# Variants of a minibinder against a cyclic nucleotide-binding domain-containing protein

The target is a cyclic nucleotide-binding domain-containing protein from Actinomycetes.

Target sequence: MGHGYGLLAGQPFVAGMTDWQLDWLSRHARRAVFPAGARLFVEGAPADRFWLVDRGMLEVDADLPGRGRVVIETLGPGTVLGWSWFFPPYRWNFGAVARQTTYAVELDGPGVRELCQRDPLLGFELTHRLLRVVVDRLQVTRHRLHAAIPEPSPEPPPEPPPEPSPDPPS

Starting binder sequence: FLEKYNKTKEQVDAKEGSTPSEAGKEVLSNIGAAYKKNPDKPLERYLESLDLLQYLLDENVDIGALI

This is the structural model for those sequences.
Amino acid sequence: MGHGYGLLAGQPFVAGMTDWQLDWLSRHARRAVFPAGARLFVEGAPADRFWLVDRGMLEVDADLPGRGRVVIETLGPGTVLGWSWFFPPYRWNFGAVARQTTYAVELDGPGVRELCQRDPLLGFELTHRLLRVVVDRLQVTRHRLHAAIPEPSPEPPPEPPPEPSPDPPS
Amino acid sequence: FLEKYNKTKEQVDAKEGSTPSEAGKEVLSNIGAAYKKNPDKPLERYLESLDLLQYLLDENVDIGALI
């Protein structure tokens, strides 16, 4: 807080923002640590914060009908987790869990929204950057769904799927 | 800019009462407020934001529901 923008410095999400914008954002930022296995949020819960990942690995997941929990994407250092805090209805449509111990910068959603009301240029910068995140992840998700959905044949080959014997045992 | 902005706004307004419309209105408001305050900011970024919003509208995606 009193030593410039160190907490946000170097984060790709804020690259190119003015020193003034970073100063105001940093007032709503704090360090967060999630041990391996920790659940950050569940689908449907109120979305009131977001994270910029420093170290570690997070999984974004969803509970799909007939399939159970499916990992949609993994997020490593330099990525952003969470944007549902910024737009109505402010609820998570996915869940998130730490695959390994993760260090992140956590930002308070309502506080940042208030800043955007007072500074339209900051509001636009966040809007633009979050739109890019959403579009990129939608495209990744659609790619995964297309790769997983096609039925290459009506039934598996005449043999069961596993063919574990490249060589017969002696 | 204004022509593309207004076309996108018509599509958002046509979805009135839906979640994509509410998020879309917020996005448009943010883009418009920035353009009004500083039209000298690179026009490409404002247009790109409208293109991104248009993509999400065409996909019928709940803009506020993605992570």
């Amino acid at each position: 807080m009193g030593h410039g923008y160190g907490l946000l410095a170097g984060q790709p999400f804020v690259a190119g923002m003015t020193d003034w914008q970073l100063d105001w954002l940093s007032r709503h930022a704090r360090r967060a640590v999630f041990p391996a296995g920790a659940r950050l949020f569940v689908e449907g819960a109120p979305a009131d914060r977001f994270w910029l990942v420093d170290r570690g690995m997070l999984e974004v997941d969803a509970d799909l009908p007939g399939r159970g929990r499916v990992v949609i994407e993994t997020l490593g250092p330099g990525t952003v987790l969470g944007w549902s805090w910024f737009f109505p209805p402010y609820r998570w449509n996915f869940g998130a869990v730490a695959r390994q111990t993760t260090y992140a910068v956590e930002l308070d959603g309502p506080g940042v929204r208030e800043l955007c009301q007072r500074d339209p240029l900051l509001g636009f910068e966040l809007t633009h950057r979050l739109l890019r995140v959403v579009v990129d992840r939608l495209q990744v998700t659609r790619h995964r769904l297309h790769a997983a959905i096609p039925e290459p044949s009506p039934e598996p080959p005449p043999e069961p799927p596993p063919e574990p014997s490249p060589d017969p045992p002696s | 800019f204004l022509e593309k902005y207004n076309k996108t706004k018509e599509q958002v307004d046509a979805k009135e009462g839906s979640t994509p419309s509410e998020a879309g209105k917020e996005v448009l408001s943010n883009i418009g407020a920035a353009y009004k305050k500083n039209p000298d900011k690179p026009l490409e970024r404002y247009l790109e934001s409208l293109d991104l919003l248009q993509y999400l509208l065409d996909e019928n995606v709940d803009i506020g529901a993605l992570i």

All structures and binding outcomes described here are computed, and none is measured.

## 1. P42Y and G64T

With P42Y and G64T, the binder's predicted affinity rises, and this design becomes the incumbent. Binder Tyr42 reaches target Leu121, whereas proline has no stable partner. In the binder's C-terminal loop, Gly64 only grazes target Ser84, but Thr64 hydrogen-bonds to Ser84 and Asn93 and rests against Phe87. Either new attachment could explain the gain.

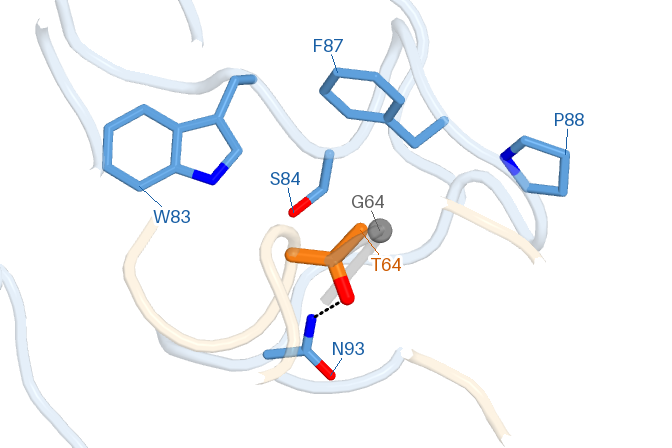
G64T, with the old residue gray, the new orange, and target residues including Ser84, Phe87 and Asn93 blue. The close-ups each come from a single predicted structure, whose polar contacts are dashed; only those that persist from model to model count as bonds in the text.

## 2. A34G and R45F

As a result of A34G and R45F, much predicted affinity is lost, and no reliable binding mode emerges. In the incumbent, Ala34 (helix 2) and Arg45 (helix 3) both touch target Phe124, and the arginine forms a salt bridge with Glu125. Glycine may loosen the helix, while phenylalanine cannot pair with a carboxylate.

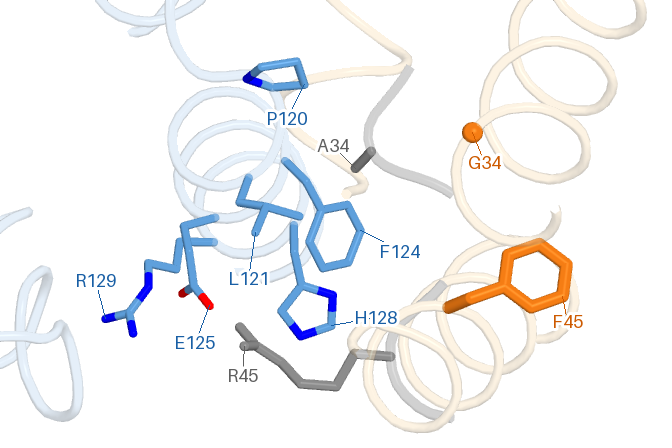
R45F and A34G overlaid on the incumbent's pose, near target Phe124, Glu125 and His128.

## 3. N30L and R45Y

N30L and R45Y seem to diminish predicted affinity sharply, leaving the binder's placement uncertain. Leucine cannot reproduce the side-chain hydrogen bond from binder Asn30 to target Thr127, and tyrosine lacks the charge that complements target Glu125. Both polar losses may contribute.

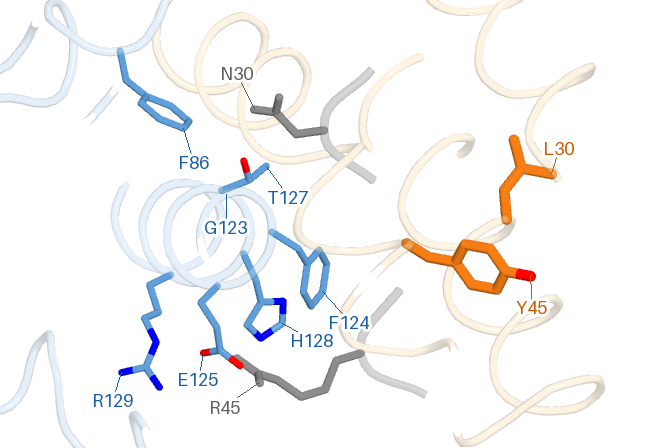
R45Y and N30L overlaid on the incumbent's pose, near target Glu125 and Thr127.

## 4. R45Q and Y46M

After R45Q and Y46M, computed affinity is far lower, with no dependable pose. Methionine removes the ring that binder Tyr46 sets against target Phe124, and glutamine is uncharged. The results so far suggest that binder Arg45 is useful despite the like charge of nearby target Arg129, although it is never changed alone.

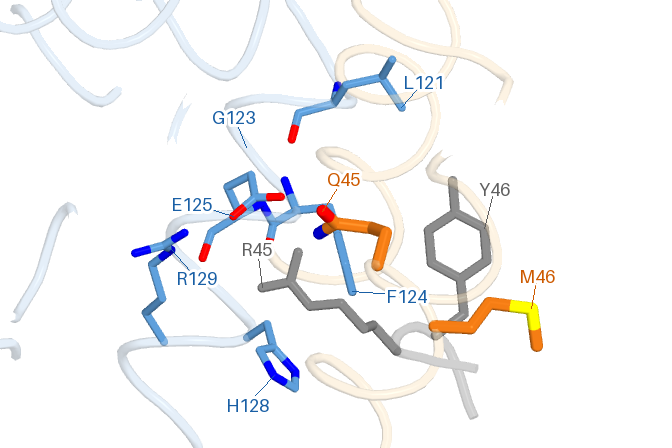
R45Q and Y46M overlaid on the incumbent's pose, near target Phe124, Glu125 and Arg129.

## 5. A23Q and I63M

Modeling suggests that, upon A23Q and I63M, the binder gains affinity, and both changes are carried forward. Binder Ala23 touches target Phe87, whereas the longer Gln23 reaches Pro88 and hydrogen-bonds to its backbone. Binder Met63 trades a backbone hydrogen bond to target Trp83 for nonpolar contact with Phe87 and Val134. Nearby, binder Leu66 gains a backbone hydrogen bond to target Arg137, so the whole loop may sit better.

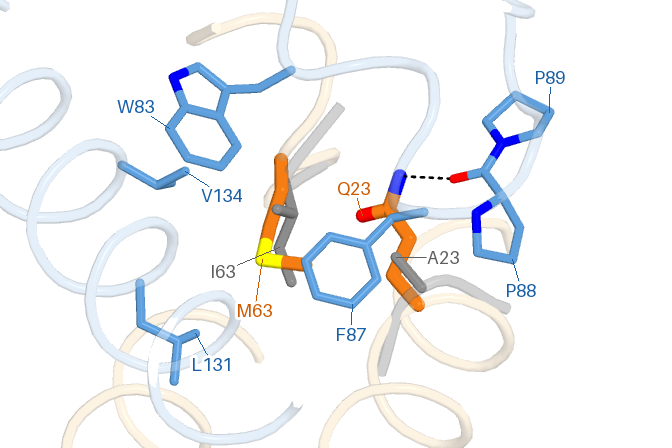
I63M and A23Q with target Trp83, Phe87, Pro88 and Val134.

## 6. E26F and L56P

Compared with the incumbent, the design with E26F and L56P is predicted to have greatly reduced affinity and cannot be placed reliably. Binder Glu26 ordinarily lies against target Phe87 and Pro88, and binder Leu56 against target Val134 and Val135. Proline probably disrupts helix 3, though the added phenylalanine may also matter.

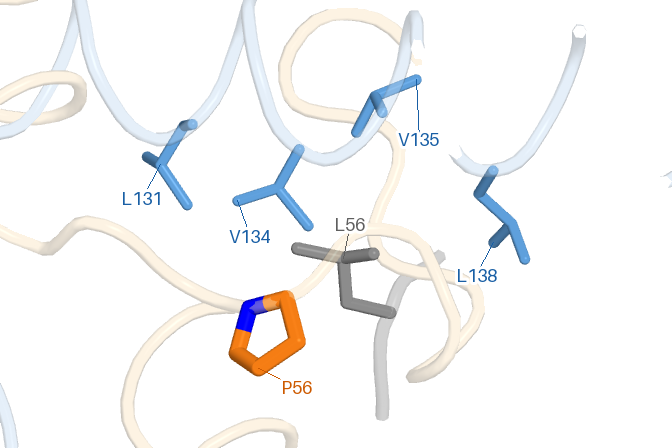
L56P overlaid on the incumbent's pose, near target Val134 and Val135.

## 7. Y46F and L52K

With Y46F and L52K, predicted affinity falls steeply and the complex is poorly defined. Binder Leu52 sits among target Leu131, Arg132 and Val135, where lysine would bring a positive charge to a largely nonpolar patch beside an arginine. This is a plausible cause, but the lost hydroxyl of binder Tyr46 cannot be excluded.

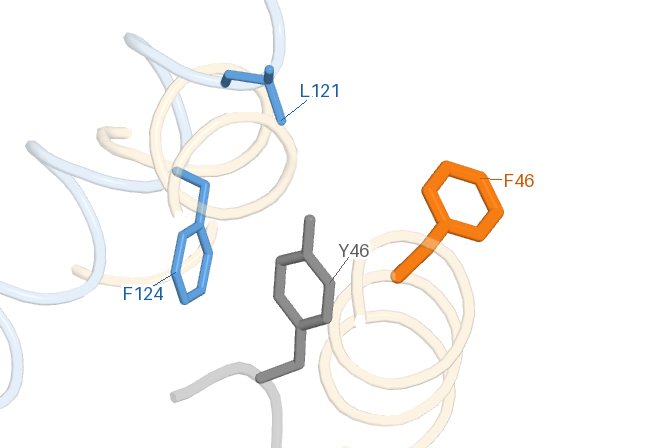
Y46F overlaid on the incumbent's pose, near target Leu121 and Phe124.

## 8. E48V and S49D

As a result of E48V and S49D, a large share of the modeled affinity is lost, along with any trustworthy pose. Valine removes the salt bridge between binder Glu48 and target Arg132. Aspartate puts a charge where binder Ser49 meets target Phe124, probably a costly place to shed water.

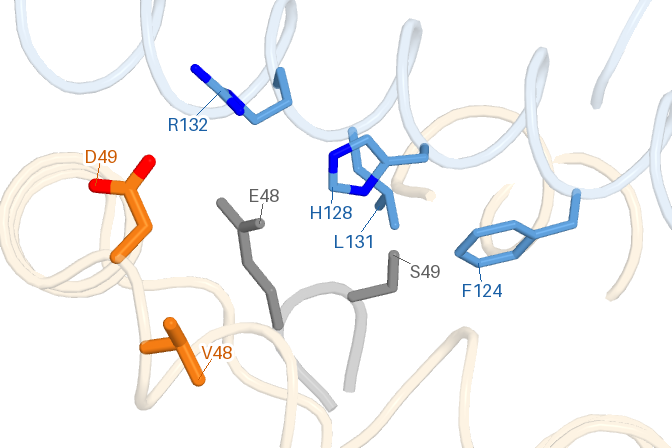
E48V and S49D overlaid on the incumbent's pose, near target Phe124, His128 and Arg132.

## 9. N30Y and L56F

N30Y and L56F seem to leave predicted affinity roughly intact, and the incumbent stays. Binder Tyr30 still touches target Thr127, without the hydrogen bond, and extends to Phe86, Cys116 and Gly123. Binder Phe56 adds target Leu131 and Leu138 to the leucine's partners, while binder Leu66 leaves target Val134. The rings are accommodated, and gains and losses may cancel.

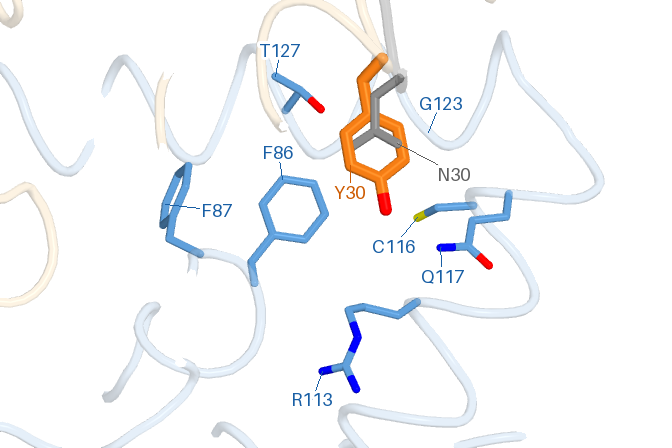
N30Y with target Phe86, Cys116, Gly123 and Thr127.

## 10. K37L and A65M

After K37L and A65M, expected affinity is about the same, and neither change is kept. Binder Leu37 retains the lysine's contact with target Leu121 and adds Pro120. Binder Met65 settles against target Asn93, which alanine only brushes. Losses elsewhere, such as that between binder Tyr42 and target Phe124, may offset these additions.

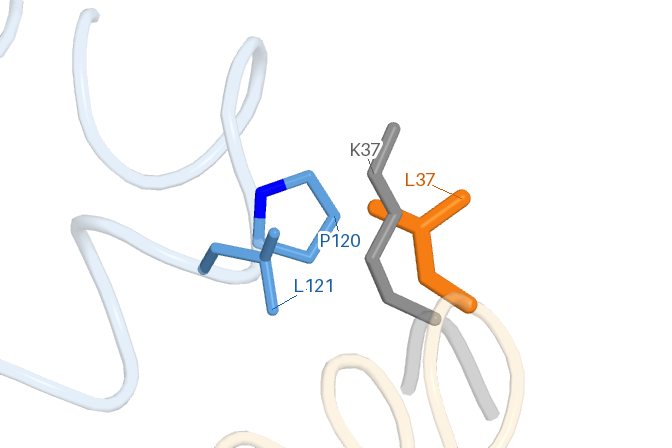
K37L with target Pro120 and Leu121.

## 11. I31K and Y46D

Modeling suggests that, upon I31K and Y46D, the binder loses much of its affinity and has no clear position on the target. In the incumbent, Ile31 and Tyr46 approach target Phe124 from different helices. Charged side chains presumably make a poor enclosure for that ring.

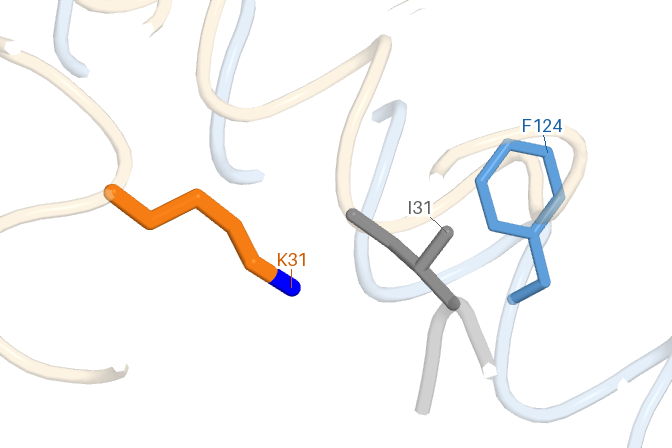
I31K overlaid on the incumbent's pose, near target Phe124.

## 12. Y46E and L52F

Relative to the incumbent, Y46E and L52F are predicted to reduce affinity severely, yielding no credible complex. An acid again replaces binder Tyr46 beside target Phe124. Phenylalanine keeps binder position 52 nonpolar but may be too bulky beside target Leu131 and Val135. The effects cannot be separated.

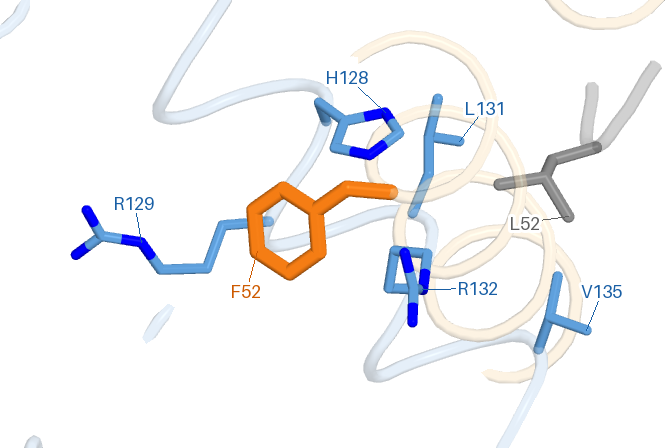
L52F overlaid on the incumbent's pose, near target Leu131, Arg132 and Val135.

## 13. E26V and V27L

With E26V and V27L, predicted affinity rises, giving a new incumbent. Binder Val26 keeps target Phe87 and exchanges Pro88 for Phe86. Binder Leu27 keeps target Phe87, Thr127 and Leu131 and adds Phe86 and Leu130. Nonpolar cover for the adjacent phenylalanines plausibly outweighs the lost hydrogen bond from binder Gln23 to target Pro88.

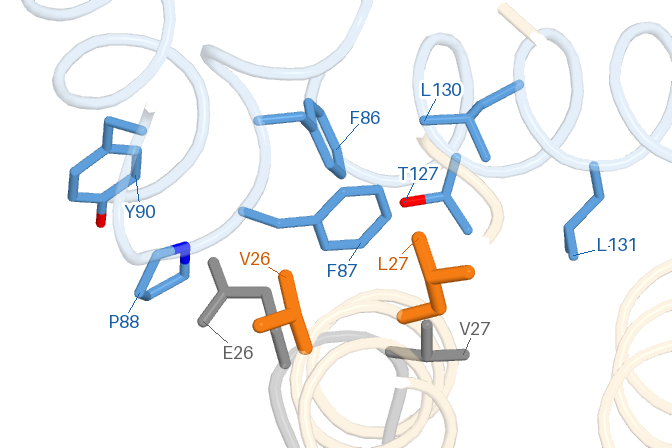
V27L and E26V with target Phe86, Phe87, Leu130 and Leu131.

## 14. L27Y and T64N

As a result of L27Y and T64N, predicted affinity is lost. Binder Tyr27 misses target Phe86 and Leu130, which leucine reaches. Binder Asn64 has a backbone hydrogen bond to target Asn93 but lacks threonine's contact with Ser84 and Phe87. Both replacements appear to fit less closely.

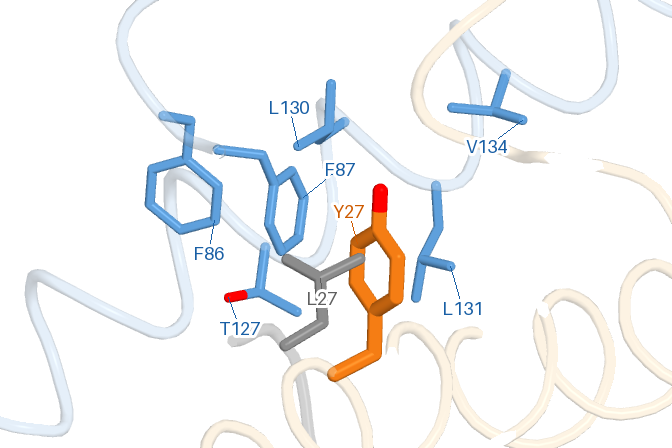
L27Y with target Phe86, Phe87, Thr127 and Leu130.

## 15. Q23Y and L66E

Q23Y and L66E seem to diminish computed affinity greatly, and the binder shifts on the target. Binder Tyr23 still meets target Phe87. Binder Glu66, however, holds no stable contact, whereas leucine touches target Leu138 and makes a backbone hydrogen bond to Arg137. Neighboring contacts also disappear, suggesting an unsettled loop.

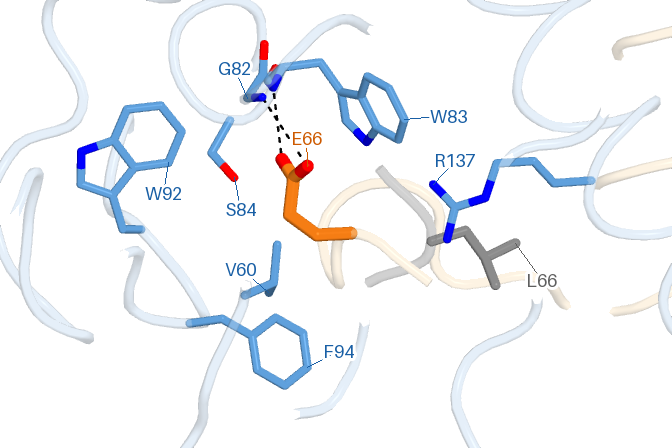
L66E with target Trp83, Phe94 and Arg137.

## 16. S49Q and L53N

After S49Q and L53N, modeled affinity is much lower and the pose is unresolved. Binder Ser49 lies against target Phe124 and hydrogen-bonds to His128, in a space perhaps too tight for glutamine. Asparagine also makes binder position 53 polar where leucine meets target Leu131.

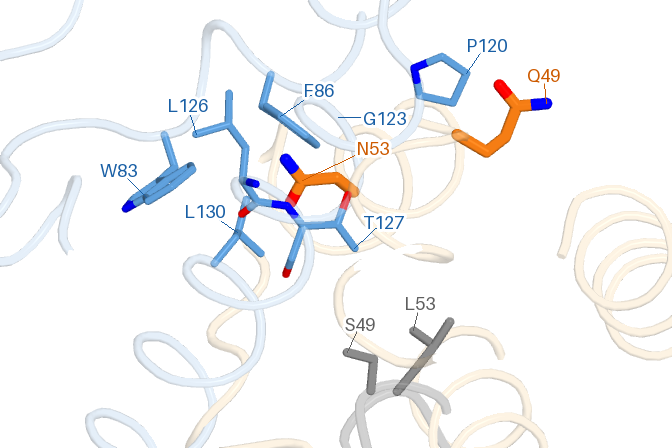
S49Q and L53N overlaid on the incumbent's pose, with target Phe86, Thr127 and Leu130.

## 17. M63I and I67G

Modeling suggests that, upon M63I and I67G, the binder gains affinity, and this design becomes the incumbent. Binder Gly67 gives up isoleucine's contact with target Trp83, Leu130, Val133 and Val134, and forms a main-chain hydrogen bond with Gly82. Binder Ile63 covers target Trp83, Phe87, Leu130 and Val134, where methionine in the preceding incumbent touches only Val134. Since the opposite change at position 63 accompanies a gain in design 5, its preference may depend on its neighbors.

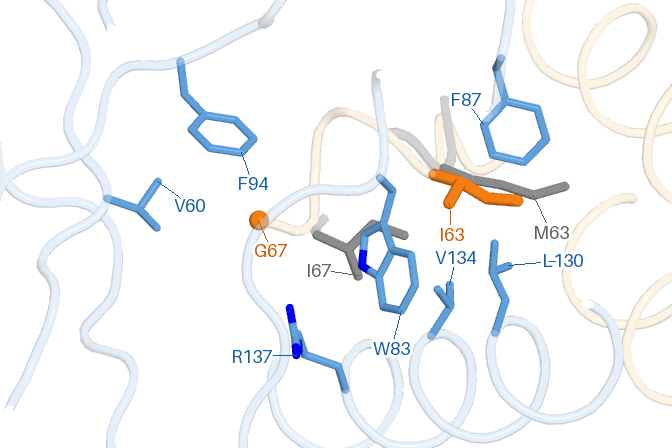
I67G and M63I with target Trp83, Phe87, Leu130 and Val134.

## 18. T64G and G67I

Against the incumbent, T64G and G67I are predicted to reduce affinity. Binder Gly64 loses threonine's hydrogen bond to target Asn93 and its contact with Ser84 and Phe87. Binder Ile67 exchanges the bond with target Gly82 for contact with Trp83 and Val134. Meanwhile binder Ile63 leaves target Trp83, suggesting that the two isoleucines compete for one surface.

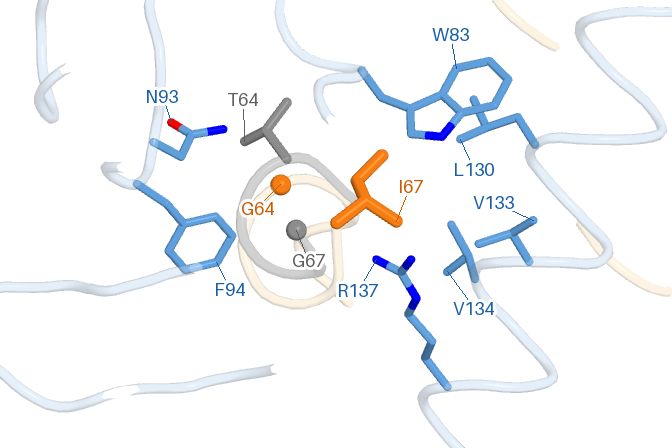
G67I and T64G with target Trp83, Asn93 and Val134.

## 19. I31M and E59L

With I31M and E59L, predicted affinity falls, and the incumbent stands. Binder Met31 keeps target Phe124 and adds Thr127. Binder Leu59 only skims target Leu138 and Arg142, whereas glutamate lies against the former and forms a salt bridge with the latter. Losing that charge pair is a likely contributor, though it is not tested alone.

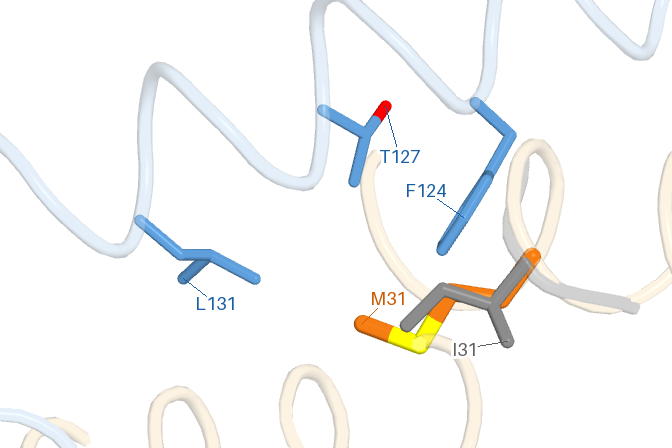
I31M with target Phe124, Thr127 and Leu131.

## The best design and what the predictions favor

Design 17 ranks highest, with predicted binding far better than that of the starting sequence. It carries A23Q, E26V, V27L, P42Y, G64T and I67G, and its interface is modeled with confidence.

Final binder sequence: FLEKYNKTKEQVDAKEGSTPSEQGKVLLSNIGAAYKKNPDKYLERYLESLDLLQYLLDENVDITALG

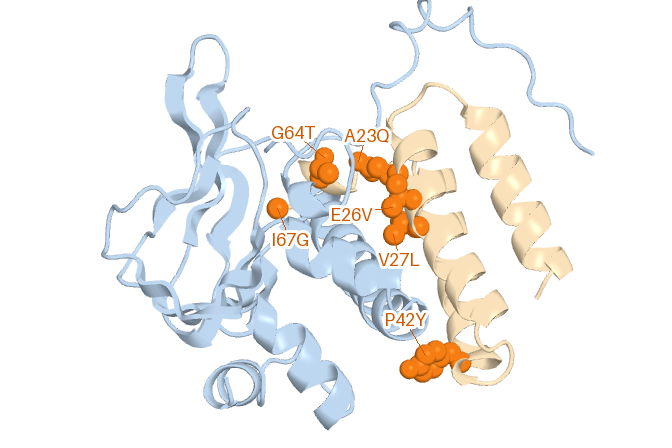
The final complex, with the target pale blue, the binder pale orange, and side chains that differ from the start as orange spheres.

Because the changes come in pairs, preferences at single positions remain inferences. The predictions favor a nonpolar binder face along helices 2 and 3. Aliphatic Val26 and Leu27 cover target Phe86 and Phe87. Binder Ile31, Ala34, Tyr42, Tyr46 and the small Ser49 surround target Phe124, while binder Leu52 and Leu56 cover target Leu131, Val134 and Val135. Complementary charges border this face, with binder Arg45, Glu48 and Glu59 pairing with target Glu125, Arg132 and Arg142, respectively.

In the binder's loop, the favored combination is a hydrophobic residue at 63, threonine at 64 to bond with target Asn93, leucine at 66 and glycine at 67. Aromatic residues at binder positions 30 and 56, and nonpolar replacements at 37 and 65, are tolerated without evident benefit. The predictions argue against removing the salt bridges, placing charge at binder positions 31, 46, 49, 52 or 66, making position 53 polar, putting bulky residues at 27, 49 or 52, and introducing glycine or proline into the contacting helices.